# Mutating a nanobody against a DUF6455 family protein

The nanobody covered a patch of helices and loops on its target, a DUF6455 family protein from an unclassified Actibacterium. This surface mixed charged side chains with small and hydrophobic ones. All structures and changes in binding described here were computed, not measured.

Target sequence: MFGFAKLEEHGKLVDKMADAVGVDLDEMEQRGELSLEAREDLVKRCVGCADTCDCQQYLAQTPPGSAEAAPDYCLNRDAFAAMRGAKG

Starting nanobody: QVQLQESGGGLEQPGGSLRLSCATSGVDFPGDIMGWYRQAPGKQRELVATFFVDIPNYYADFVEGRFTISRDNAKNTVYLQMNGLRPEDTAVYYCHAVIDDEEIGEFVHYWGQGTQVTVSS

The predicted pose of the binder on its target:
Amino acid sequence: MFGFAKLEEHGKLVDKMADAVGVDLDEMEQRGELSLEAREDLVKRCVGCADTCDCQQYLAQTPPGSAEAAPDYCLNRDAFAAMRGAKG
Amino acid sequence: QVQLQESGGGLEQPGGSLRLSCATSGVDFPGDIMGWYRQAPGKQRELVATFFVDIPNYYADFVEGRFTISRDNAKNTVYLQMNGLRPEDTAVYYCHAVIDDEEIGEFVHYWGQGTQVTVSS
């Protein structure tokens, strides 16, 4: 599977959604709180999402740290909620 | 080309069970990511469950442990076992697949035609 450009696009969506809910994935990875495998799993779930247009529109209107939870259609909603809870 | 065919819908009583099936054809890479969405009249389509090959399956919160997604690789078929049916589960259920189309370099989304599930009140 050599679709690096398409994986990069979803990786960016994952990073932006994490930022929206106040989760810094780079920081967590550097602290050893998020494995590379777990981060790759976030991207895999994002690839499965049927609502990418809604996601992009939502992120365009949602400043970093301004959301308490990811939208209902986001397959990473539970993962981000867990990461937020761990910081609390 | 890629085709998804749902079956197994019907009329049930509250508390009843149904098993939905989604047969796939036209792909060499069957069901890397497959799932079920539903749409009730006048509502937006919503995710029900997603099957993944190498990570845990995803379920929407409203499922509350009542539905199970699974795959039979020999038959290229994904199932949704629906137990504890409630009137609010009434909807058209759509099979969904995400396929890596190497010719165009994109992930392509495919939908079935839908199967009606009706749970009487």
């Amino acid at each position: 599977m050599f679709g690096f450009a398409k994986l990069e696009e979803h990786g960016k969506l994952v990073d932006k959604m994490a930022d929206a809910v106040g989760v810094d994935l780079d920081e967590m990875e550097q602290r050893g709180e998020l494995s590379l495998e777990a981060r790759e799993d976030l991207v895999k779930r994002c690839v499965g999402c049927a609502d990418t247009c809604d996601c992009q529109q939502y992120l365009a209107q949602t400043p970093p740290g301004s959301a308490e939870a990811a939208p209902d259609y986001c397959l990473n909603r539970d993962a981000f909620a867990a990461m937020r809870g761990a910081k609390g | 080309q890629v085709q998804l065919q749902e079956s197994g819908g019907g009329l049930e009583q509250p508390g009843g069970s149904l098993r939905l099936s989604c047969a796939t054809s036209g792909v060499d890479f069957p069901g890397d990511i497959m799932g079920w969405y539903r749409q009730a009249p006048g509502k937006q389509r919503e995710l029900v469950a997603t099957f993944f090959v190498d990570i845990p399956n995803y379920y929407a919160d409203f499922v509350e442990g009542r539905f199970t997604i699974s795959r039979d690789n020999a038959k290229n078929t994904v199932y949704l076992q629906m137990n504890g049916l409630r009137p609010e589960d009434t909807a058209v259920y759509y099979c969904h697949a995400v396929i890596d189309d190497e010719e165009i370099g994109e992930f392509v989304h495919y939908w079935g035609q839908g199967t009606q599930v009706t749970v009487s009140s």

Numbering runs sequentially along each chain and follows no antibody scheme. The target patch included helical residues Lys6, Leu7 and His10, a stretch from Asp41 to Asp51, and another from Asp72 to Asp78. Each variant was made from the best design so far, which was replaced only when predicted binding improved.

## Y58P

The binder's Tyr58, in CDR2, rested against target Leu75. Following Y58P, the target was predicted to be bound about as well as by the starting design, which was retained.

Proline only grazed target Arg45, to which the backbone of binder Pro56 gained a hydrogen bond. Binder Tyr37 lost its hydrogen bond to the target's Ala50 backbone, and binder Asp61 lost both a salt bridge to target Arg77 and a potentially repulsive approach to Asp78. These changes may have balanced out.

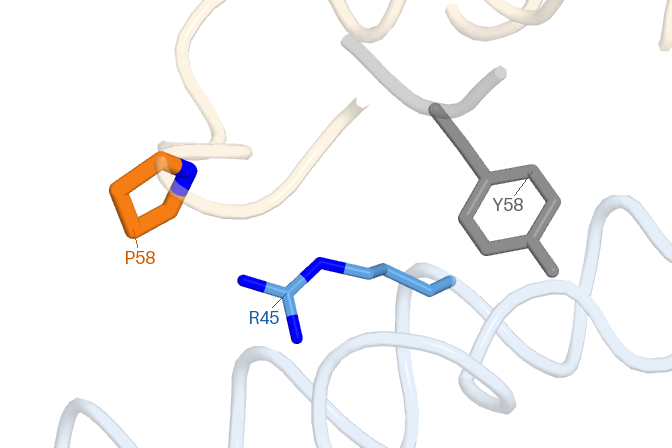
Y58P near target Arg45, with the old binder laid onto the new pose, the old side chain gray, the new one orange and target residues blue. Dashes in these pictures mark polar contacts in a single prediction; some don't hold up in repeat predictions, and the text doesn't count them.

## I55T

Ile55, in CDR2, lay against target Asp41 and Lys44. As for I55T, the binder ended up binding worse in the prediction.

Threonine held no steady contact, probably being too short and polar to cover those side chains. Binder Tyr58 gained a hydrogen bond to the target's Asp72 backbone, but salt bridges to target Asp51 and Lys6 disappeared, as did contact with His10.

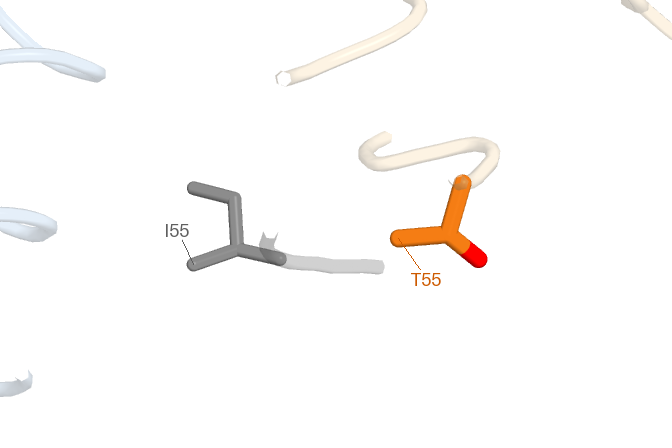
I55T, with the old binder laid onto the new pose and no target residue close enough to draw.

## H109K

His109, in CDR3, brushed target Val47, Cys49 and Ala50. H109K was predicted to be neutral for binding and was not kept.

Lysine formed hydrogen bonds to the target's Thr52 and Cys49 backbone. Such bonds may gain little when they replace bonds to water.

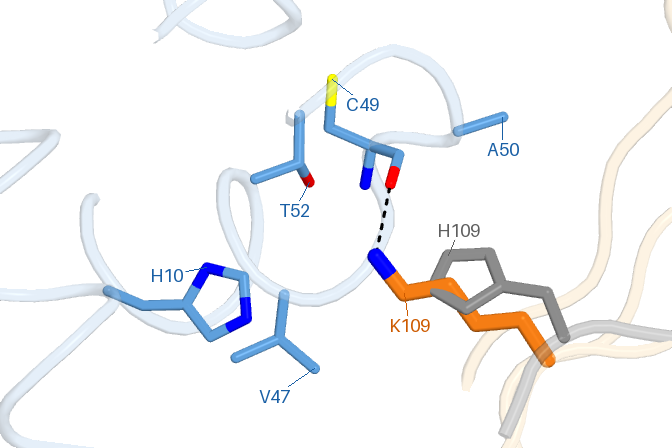
H109K beside target Val47, Cys49, Ala50 and Thr52.

## F52G

Phe52, in CDR2, covered target Lys44, Arg45 and Leu75. F52G was evaluated for its effect on binding, and the computed call was strongly unfavorable.

The variant could not be placed reliably on the target. Removing the side chain probably left a gap and loosened the loop.

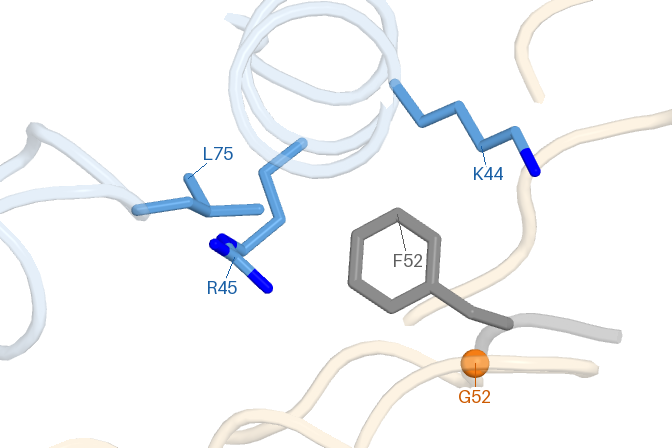
F52G laid onto the earlier pose, with target Lys44, Arg45 and Leu75.

## F107Q

Phe107, in CDR3, sat against target Lys6, His10 and Val47. If given F107Q, the binder was expected to bind less strongly.

No dependable arrangement emerged, but polar glutamine was plausibly a poor substitute for a broad aromatic face.

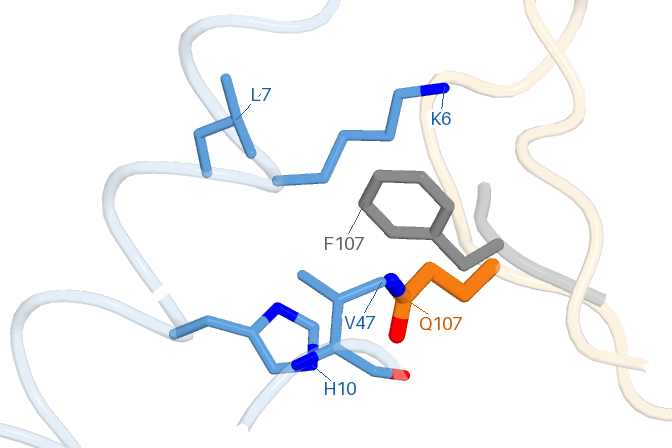
F107Q laid onto the earlier pose, with target Lys6, Leu7, His10 and Val47.

## V98Y/D100V

In CDR3, Val98 touched target Gly48, and Asp100 formed a salt bridge with target Lys6. The V98Y/D100V variant, built from the best design so far, was predicted to be much the weaker binder.

Its placement was uncertain. Tyrosine may have crowded the target backbone, and valine could not form the salt bridge, but the two effects were not separated.

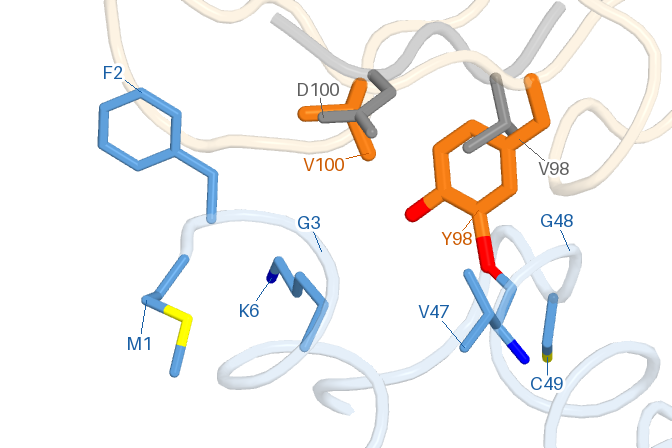
V98Y/D100V near target Lys6, Val47 and Gly48.

## T50F

Thr50, in CDR2, contacted target Leu75. Following T50F, the target was predicted to be bound worse than by the best design so far.

The modelled complex was unreliable. Binder Leu47, Phe52 and Tyr58 already surrounded that leucine, so another ring may not have fitted.

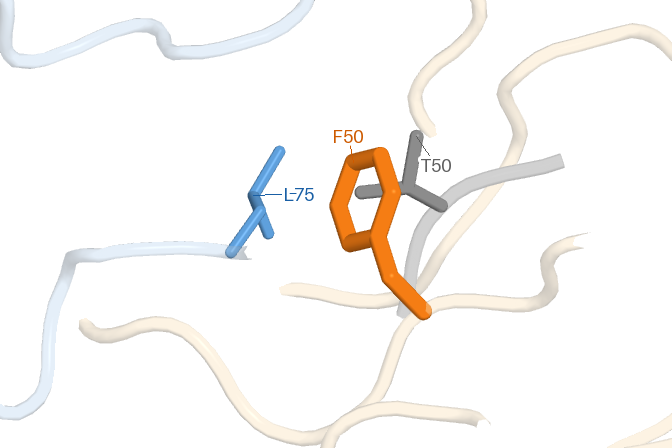
T50F beside target Leu75.

## I55N/V98T

Binder Ile55 met target Asp41 and Lys44, while binder Val98 met target Gly48. With I55N/V98T, the binder ended up with far worse predicted binding.

New contacts could not be assigned with confidence. Both mutations put polar groups where hydrophobic ones had fitted, and either could have caused the loss.

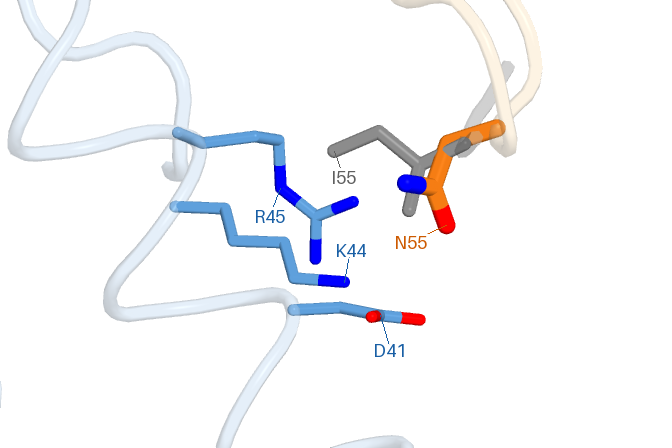
I55N laid onto the earlier pose, with target Asp41, Lys44 and Arg45.

## F52I

The ring of binder Phe52 spanned target Lys44, Arg45 and Leu75. F52I was computed to be neutral for binding, and phenylalanine stayed.

Isoleucine still lay against target Lys44 and Arg45, though it lost Leu75. Set beside the glycine result, this suggested that hydrophobic bulk mattered more than aromaticity.

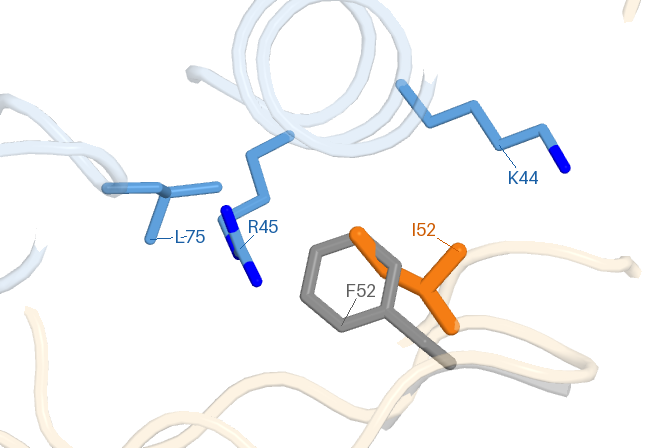
F52I with target Lys44, Arg45 and Leu75.

## V98A/G105S

In CDR3, Val98 rested on target Gly48, and Gly105 skimmed target Lys6. When V98A/G105S was evaluated, the predicted effect on binding was unfavorable.

The variant had no clear position on the target. Alanine may have been too small to reach it, although serine could also have constrained the loop.

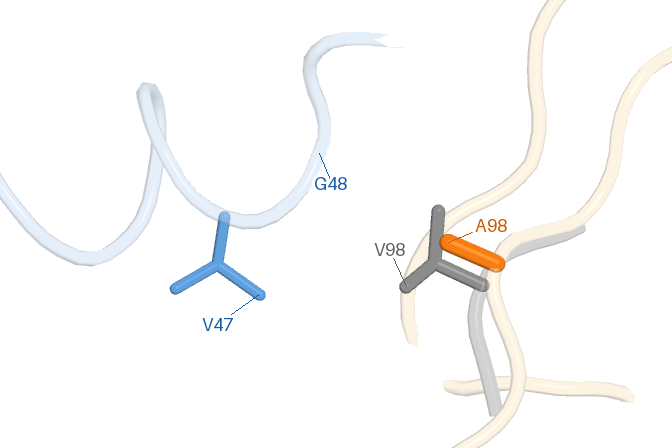
V98A beside target Val47 and Gly48.

## F52R/I55Y

Binder Phe52 and Ile55 together covered target Asp41, Lys44, Arg45 and Leu75. If mutated by F52R/I55Y, the binder was expected to bind far less strongly.

No trustworthy complex resulted. Arginine may have been repelled by target Lys44 and Arg45, or tyrosine may have been too large.

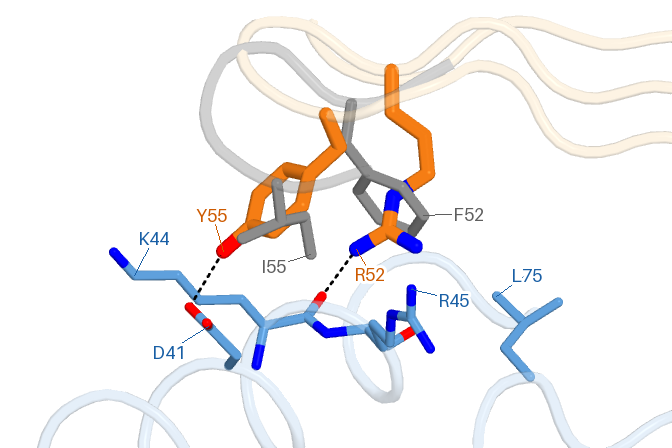
F52R/I55Y with target Asp41, Lys44, Arg45 and Leu75.

## E106W

Glu106, in CDR3, made only glancing contact with target Lys6. The E106W variant was modelled as a weaker binder than the best design so far.

Its geometry was too uncertain to explain why, though losing a negative charge near the lysine may have contributed.

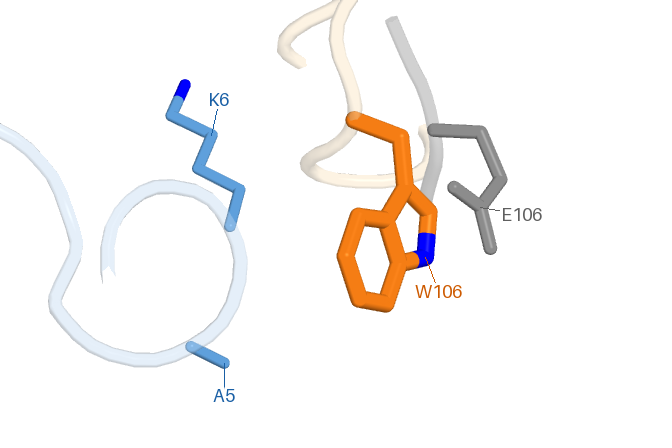
E106W near target Ala5 and Lys6.

## Y58R

Binder Tyr58 leaned on target Leu75. Following Y58R, the target was predicted to be bound better, and this variant became the best design so far.

Arginine kept the leucine contact and hydrogen-bonded to the backbone of target Asp72 and Cys74. Its long side chain ends in hydrogen-bond donors suited to a loop's exposed carbonyls. That apparently outweighed the nearby positive charge of target Arg77 and the loss of the Tyr37 hydrogen bond and His96 contact that the binder had made with target Ala50.

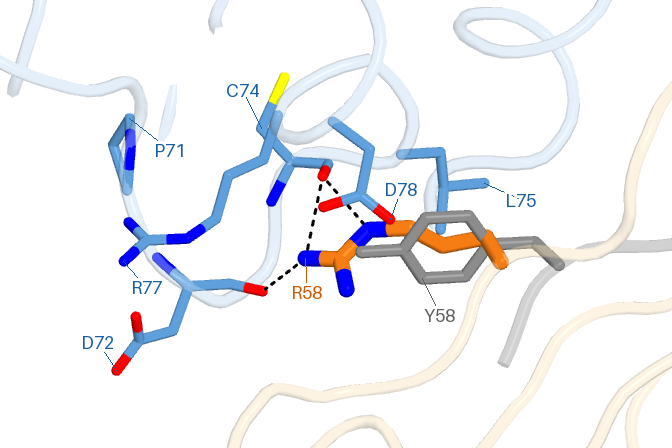
Y58R with target Asp72, Cys74, Leu75 and Arg77.

## I33L/F107Y

Ile33, in CDR1, sat on target Val47 and Gly48, while binder Phe107 now met target Lys6, Leu7 and Val47. As for I33L/F107Y, the binder ended up binding far worse in the prediction.

Leucine merely brushed target Lys44 and Gly48, and tyrosine retained only Val47. Binder Leu47 gained contact with target Tyr73, which seemingly could not offset the looser fit. This variant alone could not show which mutation was responsible.

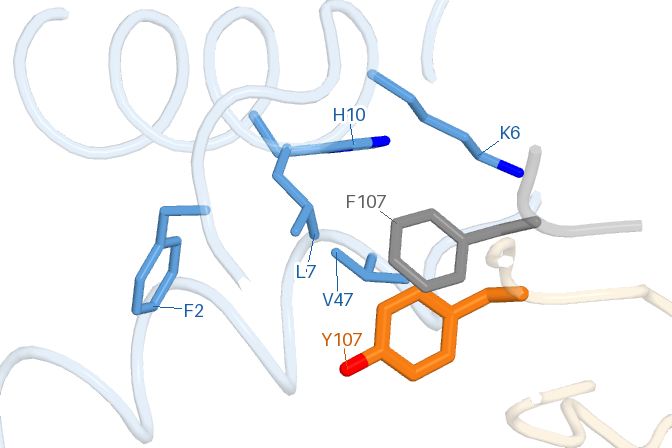
F107Y in the double variant, with target Lys6, Leu7, His10 and Val47.

## F107Y

Binder Phe107, against target Lys6, Leu7 and Val47, was next mutated alone. F107Y was neutral for predicted binding and was not carried forward.

Tyrosine preserved those contacts, presumably because it kept the ring. The preceding loss therefore pointed to I33L, alone or in combination with F107Y.

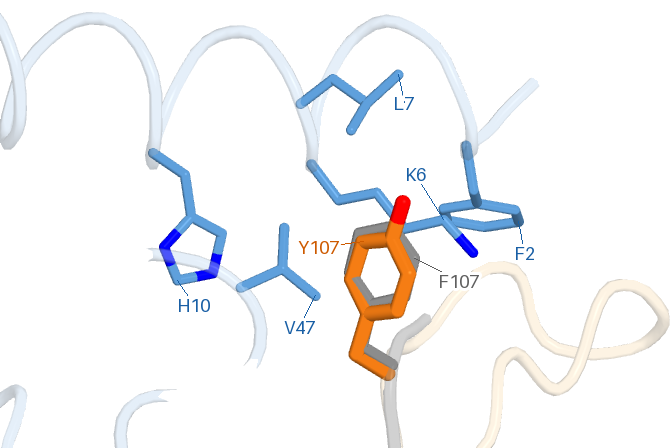
F107Y alone, with target Lys6, Leu7, His10 and Val47.

## R58Y/G105Q

Binder Arg58 touched target Leu75 and bonded to the backbone of Asp72 and Cys74, while binder Gly105 grazed target Lys6. R58Y/G105Q was evaluated, and the computed call on binding was unfavorable.

Tyrosine kept only the leucine contact, and glutamine still scarcely reached the lysine. Binder Asp61 lost its salt bridge to target Arg77, along with its proximity to Asp72. Target Lys44 gained contact with binder Phe52 and a salt bridge with binder Asp54. The missing backbone bonds were the likeliest cause, given the Y58R result.

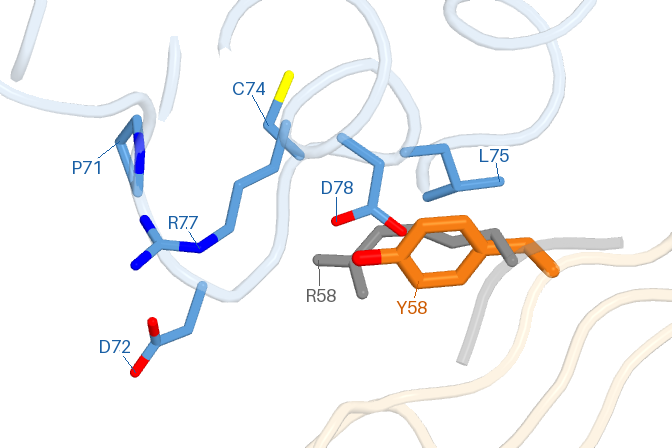
R58Y with target Asp72, Cys74, Leu75 and Arg77.

## G31I/G105D

Gly31, in CDR1, had no lasting target contact, and binder Gly105 lay just within reach of target Lys6. Given G31I/G105D, the binder was expected to bind more strongly, so both mutations joined Y58R in the best design so far.

Aspartate formed a salt bridge with target Lys6, whereas isoleucine made no steady contact. The charge pair was the more obvious explanation, but neither mutation was tested alone, and isoleucine might have helped shape CDR1.

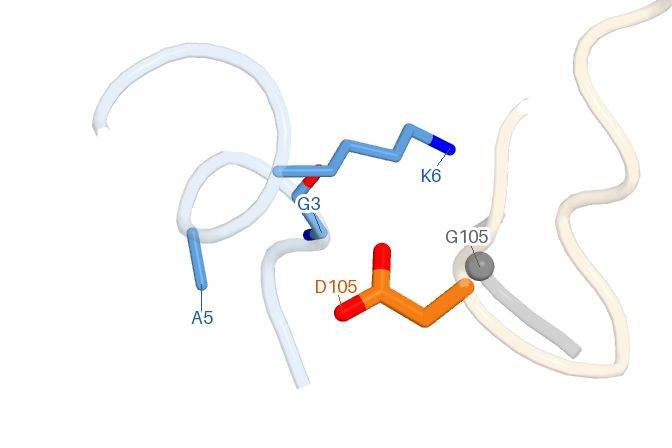
G105D near target Gly3, Ala5 and Lys6.

## I33M

Binder Ile33 still covered target Val47 and Gly48. Built from the best design so far, the I33M variant was predicted to be the weaker binder.

Methionine held target Val47 but lost Gly48. Together with the leucine variant, this suggested that isoleucine's branch close to the backbone suited this spot.

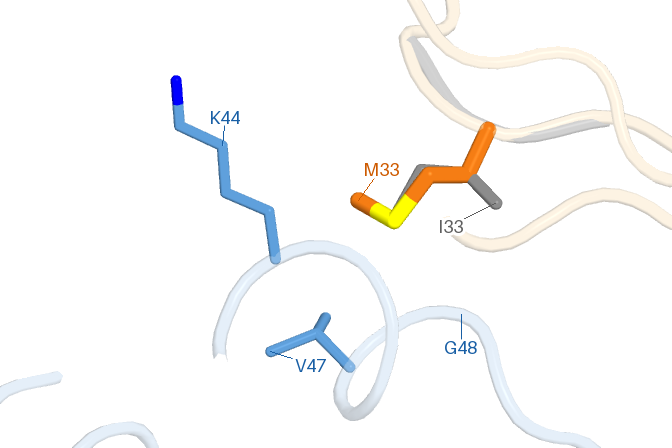
I33M with target Lys44, Val47 and Gly48.

## R58F/Y59M

Binder Arg58 bonded to the target's Asp72 and Cys74 backbone and lay against Leu75 and Arg77, while its CDR2 neighbor Tyr59 skimmed target Asp78. Following R58F/Y59M, the target was predicted to be bound worse than by the best design so far.

Phenylalanine still met target Leu75 and Arg77 but could not donate hydrogen bonds, and methionine had no steady contact. Binder Tyr37 regained its bond to target Ala50, binder Phe52 met target Lys44, and binder Asp61 no longer approached target Asp72. The lost arginine bonds probably outweighed these changes, though Y59M may have contributed.

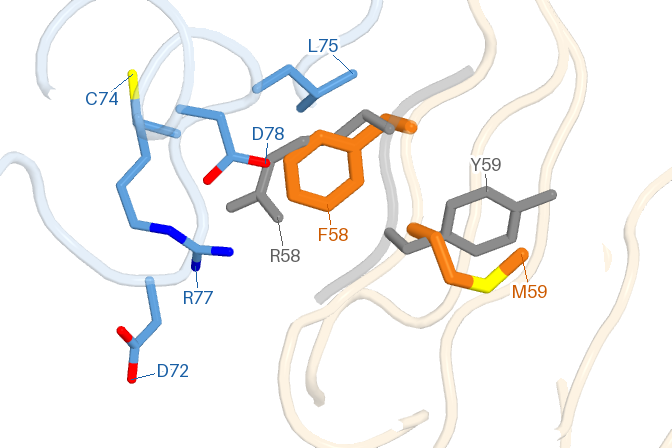
R58F/Y59M with target Asp72, Cys74, Leu75, Arg77 and Asp78.

## The final design: G31I/Y58R/G105D

The best design overall carried G31I/Y58R/G105D. It was predicted to bind far better than the starting nanobody, and its interface was modelled with moderate confidence.

Final sequence: QVQLQESGGGLEQPGGSLRLSCATSGVDFPIDIMGWYRQAPGKQRELVATFFVDIPNRYADFVEGRFTISRDNAKNTVYLQMNGLRPEDTAVYYCHAVIDDEEIDEFVHYWGQGTQVTVSS

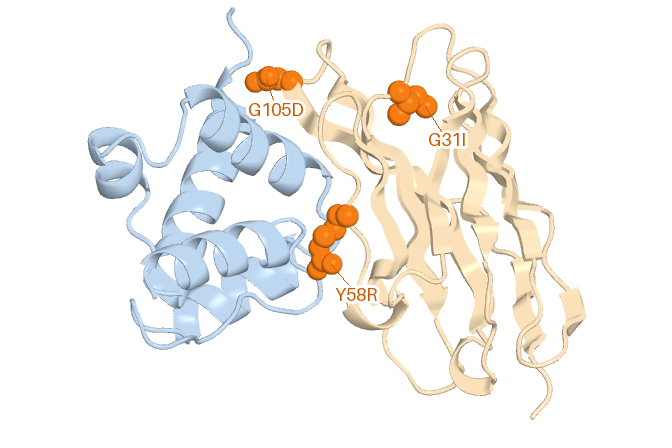
The final complex, with the target pale blue, the binder pale orange and the side chains changed by G31I/Y58R/G105D as orange spheres.

## What this target wanted from a binder

Along the target helix from Asp41 to Gly48, the predictions favored closely fitting hydrophobic side chains on the binder: isoleucine at 33 and 55, and phenylalanine or isoleucine at 52. Val98 probably belonged with them, although it was only mutated alongside other residues. Binder position 107 was best left aromatic, as phenylalanine or tyrosine.

Around this center, the predictions favored binder Arg58, which reached the backbone of target Asp72 and Cys74. They also appeared to favor an acidic CDR3, with Asp100, Asp105 and Glu106 near target Lys6. Binder Ile31 came with Asp105 and had no established role. The binder's framework, never mutated, supplied Tyr37 and Trp111 against target Ala50, Leu47 against target Leu75, and salt bridges from Arg45 and Asp61 to target Asp51 and Arg77.

The predictions argued against emptying binder position 52, reshaping 33, placing large rings at 50 or 106, swapping hydrophobic contacts for smaller polar side chains, and trading Arg58 for an aromatic residue.